Engineer: The target is the UPF0102 protein IW254_000849 from Corynebacterium, possibly just one domain of it, and the binder is a nanobody.

Target sequence: MSTHTADLGVTGERIARQFYEDGGFKLIDANYRSKAGEIDLIVGSDPGSGPANVVFVEVKTRRGRGFGTVESVSHRKMARMRKVAAEWLRGKPLVDVRFDVVEVLIRDHDDHAQLRVFQGVDDGSC

Starting nanobody: QVQLVESGGGLVQAEGSLRLSCLVSGDIEVVFGMGWYRQAPGKQREFVARISGSGTTKYADSVRGRFTISKDNSKKTLYLQMGSLQPEDTAVYYCRLRAVDDYWGQGTQVTVSS

Backbone model:
Amino acid sequence: MSTHTADLGVTGERIARQFYEDGGFKLIDANYRSKAGEIDLIVGSDPGSGPANVVFVEVKTRRGRGFGTVESVSHRKMARMRKVAAEWLRGKPLVDVRFDVVEVLIRDHDDHAQLRVFQGVDDGSC
Amino acid sequence: QVQLVESGGGLVQAEGSLRLSCLVSGDIEVVFGMGWYRQAPGKQREFVARISGSGTTKYADSVRGRFTISKDNSKKTLYLQMGSLQPEDTAVYYCRLRAVDDYWGQGTQVTVSS
Repeated sequence: MSTHTADLGVTGERIARQFYEDGGFKLIDANYRSKAGEIDLIVGSDPGSGPANVVFVEVKTRRGRGFGTVESVSHRKMARMRKVAAEWLRGKPLVDVRFDVVEVLIRDHDDHAQLRVFQGVDDGSC
Repeated sequence: QVQLVESGGGLVQAEGSLRLSCLVSGDIEVVFGMGWYRQAPGKQREFVARISGSGTTKYADSVRGRFTISKDNSKKTLYLQMGSLQPEDTAVYYCRLRAVDDYWGQGTQVTVSS
């Protein structure tokens, strides 16, 4: 096996970015860092009428045969994401905010990518 | 320190209306959204309505078409206009503010008599 695992995260983020761009979103920022943590992707869309949407995305990439247990976002992880998002939003125009988690599975034998997307993980609608 | 104070609850007859208010005091730099939740005796707290910072709304199916959420940023107040009230709407109603932390009010009682 070569050393291609070293760029696994970059590959996963590129694939996740393409998913959002295919859905009509545009990349606003990538790998945004603050003292509270980081956000892998920040994407946005303008629906043409009404407020713009901004999505803060956590990308989890793995190599293997299949997805593991369904990903859940811990309370601590979610609190960290909210802190980083708030820092990014400071001083910006009001927008609609959503938090997503994207799992990217890159298969060992053919490098085919599969995605599992959890949209709105902190929306409060139980 | 951030505080949320609900008001406007009370006793009302079925098919009546009430308007709940939630006053936000304190400083918050970034608000992700605000909402209303309710808890009837013996039941878990349930979502009623939310409004984003930009004004986009979402409602529980049980209240869609009867309740309207709104806000007045200059007064730092969230509203819930409740129409066509039924006995099943009887609950304590809570205001929620989503920011870096979650903030909840103490609740206001709404009682709908038949």

Where on the target does it sit?

Analyst: On a helix running through Arg82 to Leu89, the neighbouring strand around Asp96, and a loop near the C-terminus that includes Asp122 and Asp123. All three of the nanobody's CDR loops take part, along with some framework. Numbering is sequential along each chain, with no antibody scheme. Every structure and effect here comes from comparing computed predictions, not from measurement.

Engineer: Does G53R improve predicted binding, or is it a liability?

Analyst: It improves predicted binding by a large margin. The binder's Gly53, in CDR2, only grazes the target's Leu94. Arginine lies against the target's Leu89, Val95 and Val97 and hydrogen-bonds to the Val95 backbone. Its long stem and polar tip seem to suit a hydrophobic patch with exposed backbone. Framework contacts from Tyr37 and Phe47 drop away, but this variant becomes the incumbent, the design to beat.

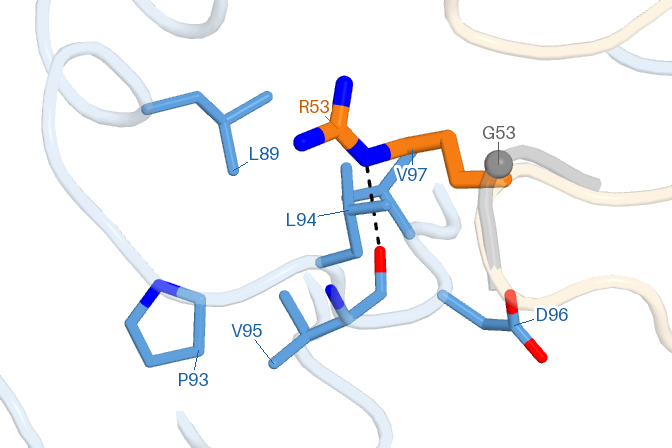
G53R near the target's Leu89, Val95 and Val97, with the old side chain gray, the new one orange and target residues blue. The close-ups each come from a single predicted structure, whose polar contacts are dashed; some don't hold up in repeat predictions, and the text doesn't count them.

Engineer: Tell me plainly whether F32L with R98Y helps or harms.

Analyst: It harms predicted binding badly. In the incumbent, CDR1's Phe32 nestles among the target's Arg82, Ala85, Ala86, Leu89, Val97 and Phe99, while CDR3's Arg98 forms a salt bridge with the target's Asp122. The variant has no reliably modelled placement, so its contacts are unknown and neither substitution can be singled out.

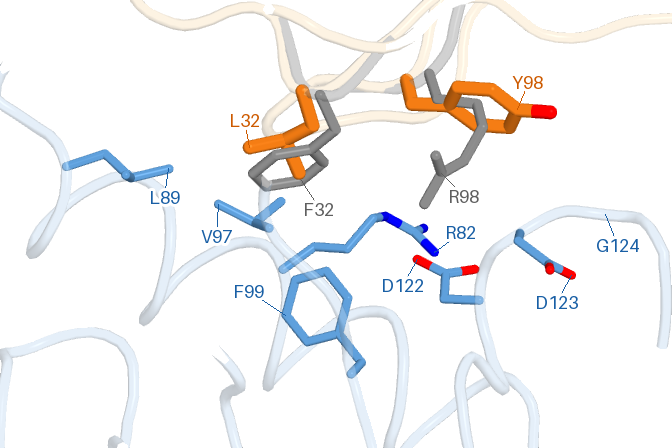
F32L and R98Y, with the target's Arg82, Phe99 and Asp122.

Engineer: How does V30I with A99Y compare with the incumbent in affinity?

Analyst: It is predicted to fall far short. In CDR1, Ile30 touches the target's Ala86 and Leu89 just as valine does. In CDR3, Tyr99 gains a backbone hydrogen bond to the target's Arg82, which alanine only brushes. Elsewhere, the binder's Glu29 stops packing on the target's Arg90, and its Arg53 on Val95. Added bulk may disturb the fit, though which substitution matters is unclear.

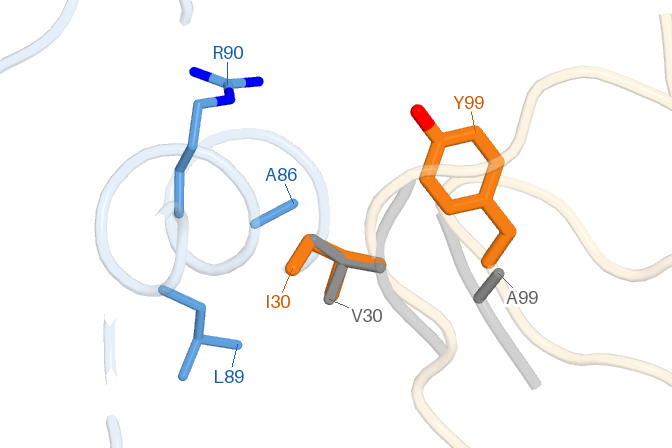
V30I and A99Y, with the target's Ala86, Leu89 and Arg90.

Engineer: Hypothetically, would F32V with S54A make binding worse or better?

Analyst: Much worse, as modelled. Valine hardly reaches into the pocket that Phe32 fills. In CDR2, Ala54 keeps a backbone hydrogen bond to the target's Asp96 but lacks serine's hydroxyl for the side-chain bond. The nanobody shifts, and its Glu29 loses a salt bridge to the target's Arg90. Either substitution could contribute.

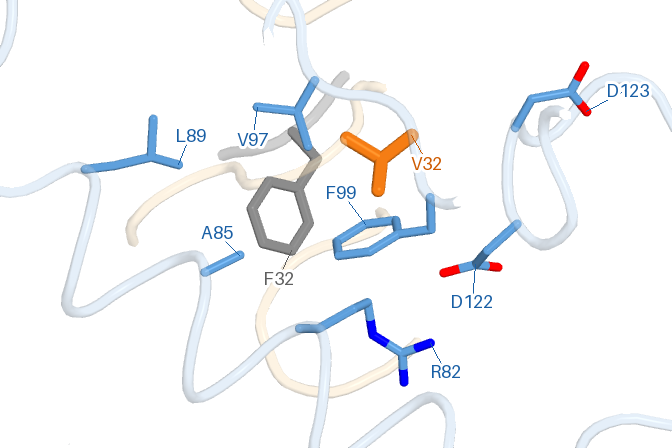
F32V, with the target's Arg82, Leu89, Val97 and Phe99.

Engineer: Rate S52L with V100F: helps, hurts, or neutral?

Analyst: It hurts predicted binding. The binder's Ser52, in CDR2, hydrogen-bonds to the target's Asp96, which a leucine side chain cannot do. In CDR3, Phe100 keeps valine's contact with the target's Lys83 but loses the backbone hydrogen bond to Arg82. Some framework contacts return, apparently without making up for the losses.

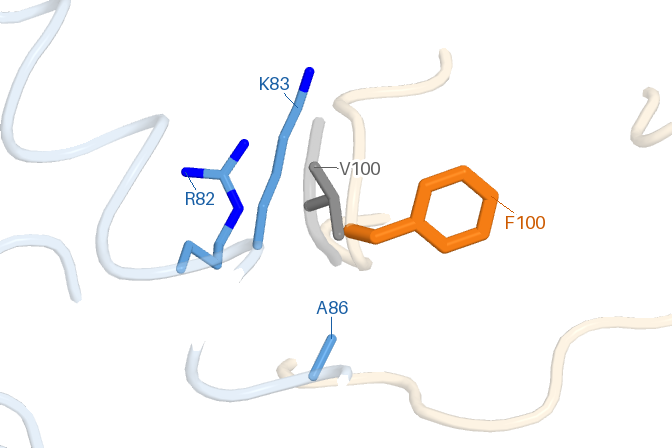
V100F beside the target's Arg82, Lys83 and Ala86.

Engineer: Is F32Y with R53Q an improvement or a liability?

Analyst: A serious liability in the prediction. Tyrosine adds a hydroxyl to a ring that sits in a largely nonpolar pocket, and glutamine is shorter than the arginine that reaches the target's Val95 backbone. Those are only possible causes, since the variant settles into no trustworthy binding arrangement.

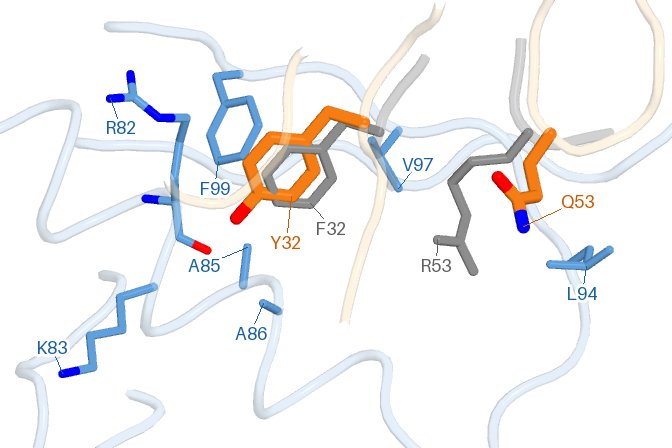
F32Y and R53Q laid onto the incumbent's pose, with the target's Arg82, Leu94, Val97 and Phe99.

Engineer: Does F32L with R53V help or harm?

Analyst: It harms expected binding considerably. The binder's Leu32 still touches the target's Arg82, Val97 and Phe99, but misses Ala85, Ala86 and Leu89. Its Val53 rests on the target's Leu94, giving up arginine's packing and the bond to Val95. Both side chains shrink, which plausibly leaves the patch between helix and strand poorly covered.

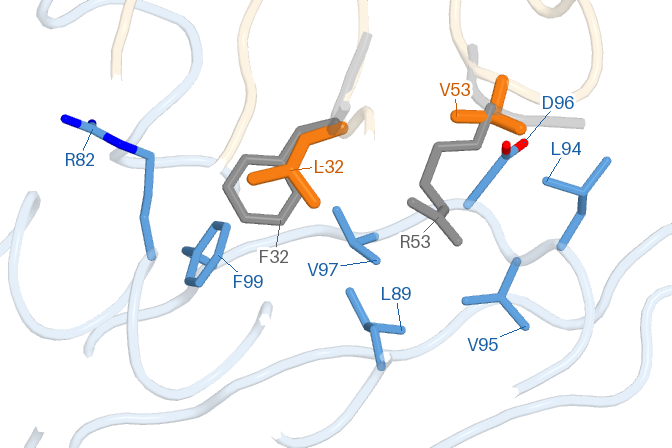
F32L and R53V, with the target's Leu89, Leu94, Val97 and Phe99.

Engineer: How does R53Y measure up to the incumbent?

Analyst: It falls short in predicted affinity. Tyrosine leans on the target's Leu94 and makes a backbone hydrogen bond to Asp96, but loses arginine's contacts with Leu89, Val95 and Val97. The binder's Lys58 gains a salt bridge to the target's Asp123, while Phe32 slips off the target's Leu89. A rigid ring apparently cannot follow arginine's path.

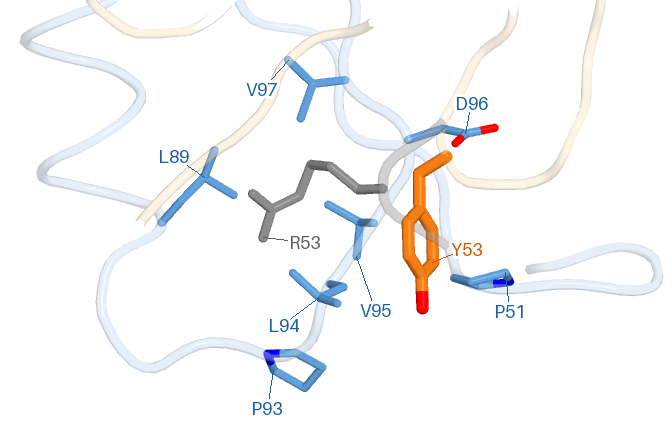
R53Y near the target's Leu94, Val95 and Asp96.

Engineer: Would F32L alone make binding worse or better?

Analyst: Worse, by the prediction. Of the target residues surrounding phenylalanine, leucine keeps just Arg82 and Phe99. Being hydrophobic seems insufficient here without the ring's broad surface. The drop is smaller than in either pairing with F32L, suggesting that R98Y and R53V each add a cost in that background.

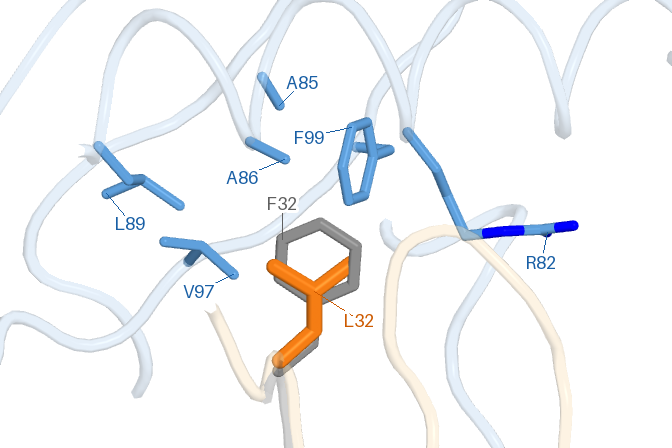
F32L among the target's Arg82, Ala85, Ala86, Leu89, Val97 and Phe99.

Engineer: Rate V100F on its own.

Analyst: It hurts predicted binding a great deal. Phenylalanine keeps the backbone bond to the target's Arg82 and the contact with Lys83, and also reaches Ala86. But the binder's Glu29, Val30 and Arg53 lose packing on the target's Arg90, Leu89 and Val95, respectively. The ring may gain local contact by unsettling the neighbouring loops.

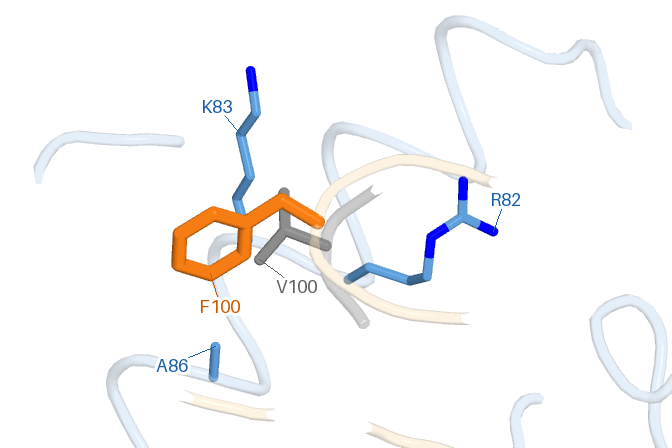
V100F against the target's Arg82, Lys83 and Ala86.

Engineer: Does R53K improve binding, or is it a liability?

Analyst: It's a predicted liability. Lysine keeps the positive charge, yet rests only on the target's Leu94, with no bond to the Val95 backbone. That points to arginine's reach and flat, hydrogen-bonding guanidinium group as more important than charge alone.

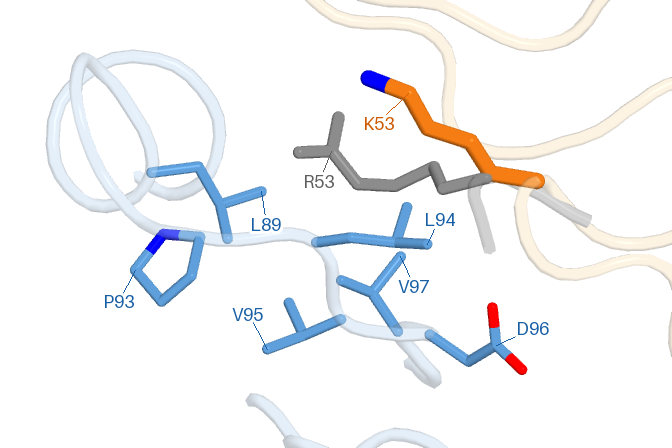
R53K near the target's Leu89, Leu94, Val95 and Val97.

Engineer: Tell me whether R98M with D102N helps or harms.

Analyst: It helps predicted binding, and both CDR3 substitutions enter the incumbent. Met98 still lies against the target's Asp123 but gives up arginine's salt bridge and hydrogen bond to Asp122. Asn102 brushes the target's Arg82, where aspartate has no stable contact, and the binder's Arg53 loses packing on the target's Val95. The contacts don't explain the gain, and neither substitution can take the credit alone.

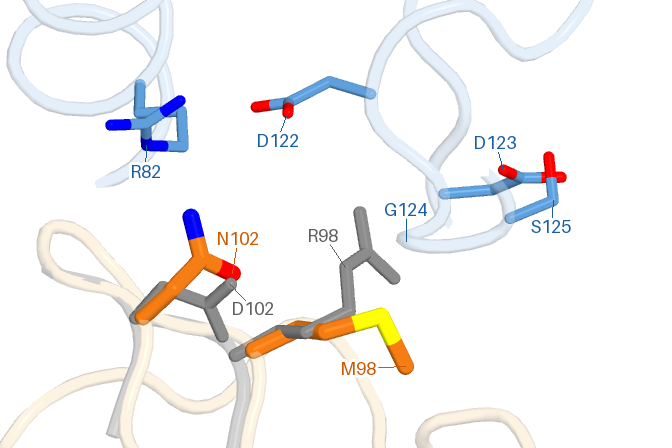
R98M and D102N, with the target's Arg82, Asp122 and Asp123.

Engineer: How does R53M compare with that incumbent?

Analyst: It falls far short in modelled affinity. Arginine here bonds to the target's Val95 and Asp96 and packs against Val97, whereas methionine merely skims Leu94 and Asp96. A long flexible chain seems inadequate without a tip that can donate hydrogen bonds.

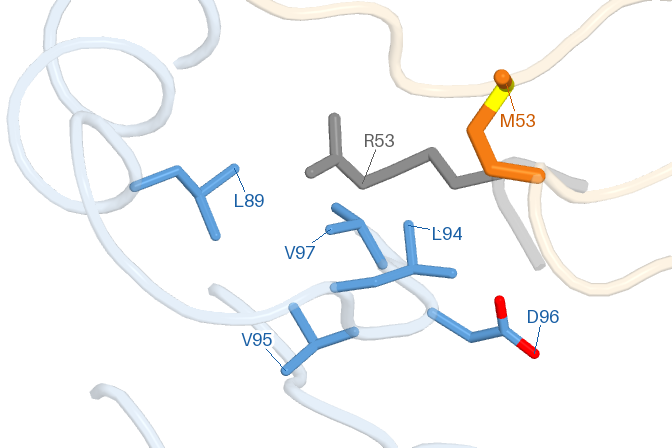
R53M near the target's Leu94, Val95, Asp96 and Val97.

Engineer: Hypothetically, is F32Y alone worse or better?

Analyst: Far worse, as computed. Tyrosine keeps the target's Arg82, Val97 and Phe99 but loses Ala85, Ala86 and Leu89, and the binder's Arg53 comes off the target's Val97. The pocket probably accommodates the extra hydroxyl poorly, whether through crowding or the cost of removing it from water.

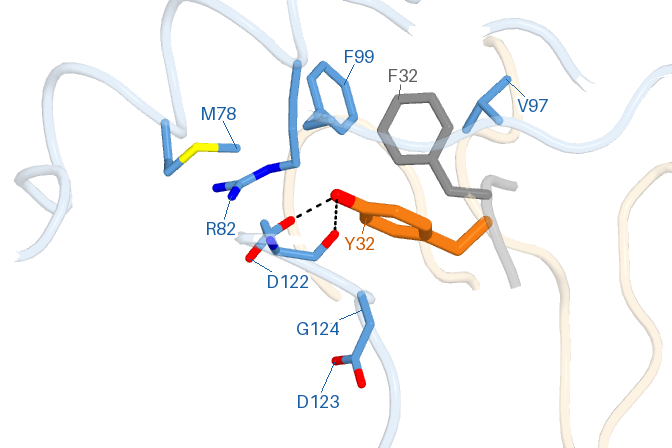
F32Y with the target's Arg82, Val97 and Phe99.

Engineer: Rate T56R: helps, hurts, or neutral?

Analyst: It helps predicted binding and joins the incumbent. The binder's Thr56, in CDR2, hydrogen-bonds to the target's Asp96. Arginine makes that a salt bridge and extends to another stretch of the target, packing on Pro51 and hydrogen-bonding to Asn53 and the backbones of Ser49 and Pro51. Length and multiple donors likely let it engage the acid and the loop together.

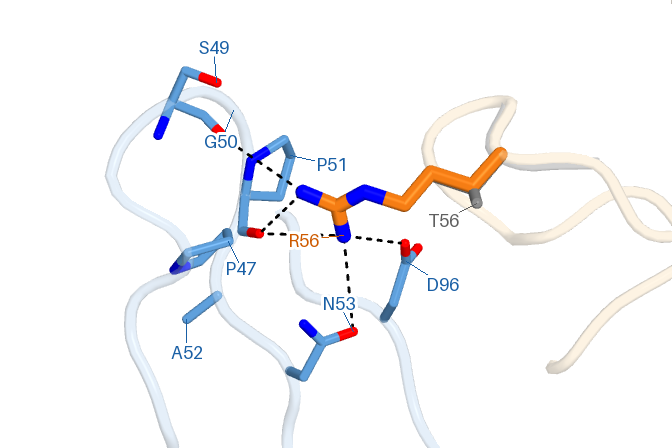
T56R with the target's Ser49, Pro51, Asn53 and Asp96.

Engineer: Is R96W an improvement or a liability?

Analyst: Neither; it's predicted to be about neutral, so the incumbent stands. The binder's Arg96, in CDR3, only grazes the target's C-terminal loop. Tryptophan packs on Asp122 and Asp123 there, and the binder's Met98 moves onto the target's Arg82, Phe99 and Asp122. However, the binder's Arg50 loses its salt bridge to Asp123, so gains and losses may cancel.

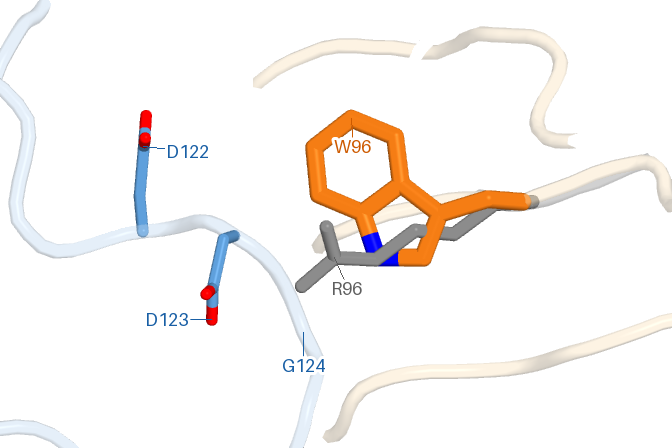
R96W beside the target's Asp122, Asp123 and Gly124.

Engineer: Does V100F help or harm the present incumbent?

Analyst: It harms predicted binding severely. Contacts with the target's Arg82 and Lys83 persist, but the binder's Tyr37, Ser54 and Arg56 lose packing on the target's Gly124, Leu94 and Pro51, respectively. The losses again lie away from the substitution, consistent with a bulky ring altering how the nanobody sits.

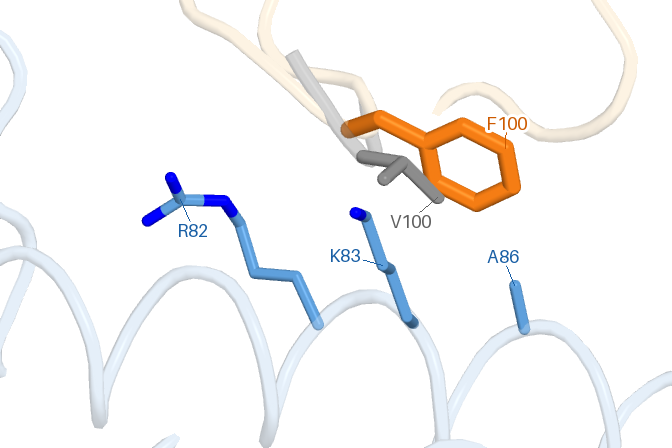
V100F with the target's Arg82, Lys83 and Ala86.

Engineer: How does V100I compare in affinity?

Analyst: It is predicted to match the incumbent closely and isn't carried forward. Isoleucine preserves valine's contacts with the target's Arg82 and Lys83 and adds Ala86, with nothing lost elsewhere. A slightly larger branched side chain seems to fit, though the added contact brings no clear benefit.

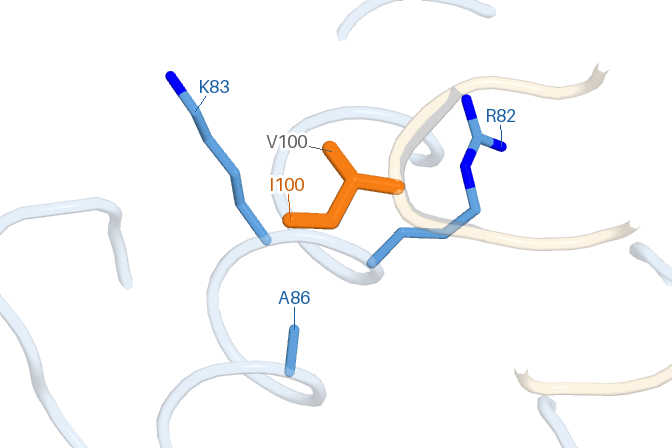
V100I next to the target's Arg82, Lys83 and Ala86.

Engineer: Would F32Y with V100I make binding worse or better?

Analyst: Much worse, in the model. The binder's Tyr32 now hydrogen-bonds to the target's backbone at Arg82 and Ala86 and keeps most of phenylalanine's packing. Ile100 behaves as before, while the binder's Ser54 leaves the target's Leu94. These contacts don't account for so large a drop, but the single variants implicate tyrosine, even with its hydroxyl bonded.

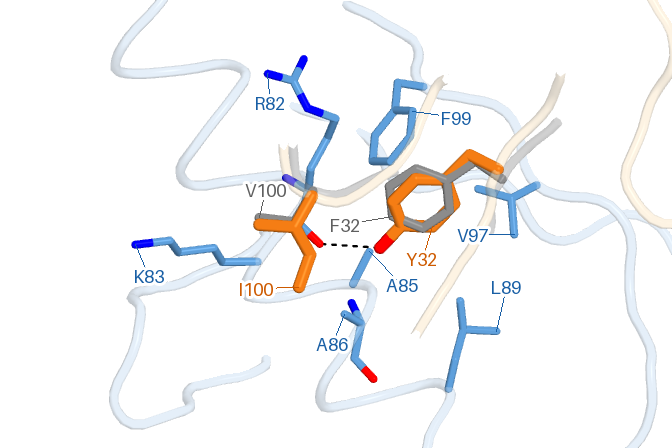
F32Y and V100I, with the target's Arg82, Lys83, Ala86 and Phe99.

Engineer: Which design is best overall?

Analyst: The one carrying G53R, T56R, R98M and D102N. It is predicted to bind far better than the start, with a confidently modelled interface.

Final sequence: QVQLVESGGGLVQAEGSLRLSCLVSGDIEVVFGMGWYRQAPGKQREFVARISRSGRTKYADSVRGRFTISKDNSKKTLYLQMGSLQPEDTAVYYCRLMAVDNYWGQGTQVTVSS

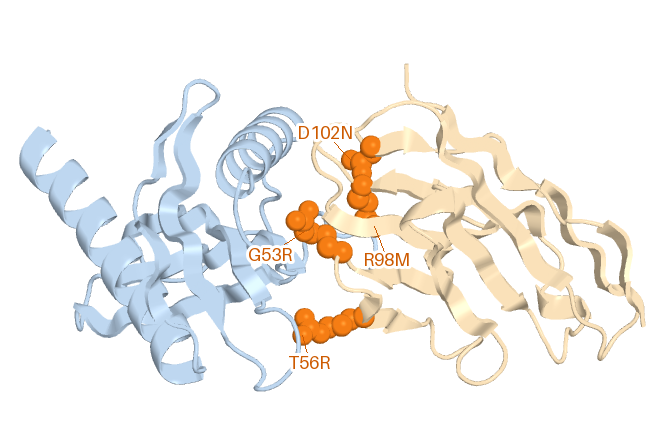
The final complex, with the target pale blue, the binder pale orange and side chains that differ from the start as orange spheres.

Engineer: So what does this target want from a binder?

Analyst: The predictions favor phenylalanine at binder position 32, filling the pocket between the target's helix and strand. Leucine and tyrosine both do worse there. They favor arginine at 53, reaching the target's Val95 backbone and Val97, over glycine, lysine, methionine or tyrosine. Arginine also wins over threonine at 56, linking the target's Asp96 to the loop around Pro51.

The binder's Ser52 and Ser54 hydrogen-bond to that same Asp96, while its Glu29 and Val30 hold the far end of the helix, although none of these is varied alone. Position 100 prefers valine or isoleucine against the target's Lys83, and phenylalanine is best avoided. The target's acidic C-terminal loop looks more permissive: tryptophan is tolerated at binder position 96, and Met98 with Asn102 is favored despite a lost salt bridge. Above all, the predictions argue against added bulk that gains a local contact while loosening CDR1 and CDR2.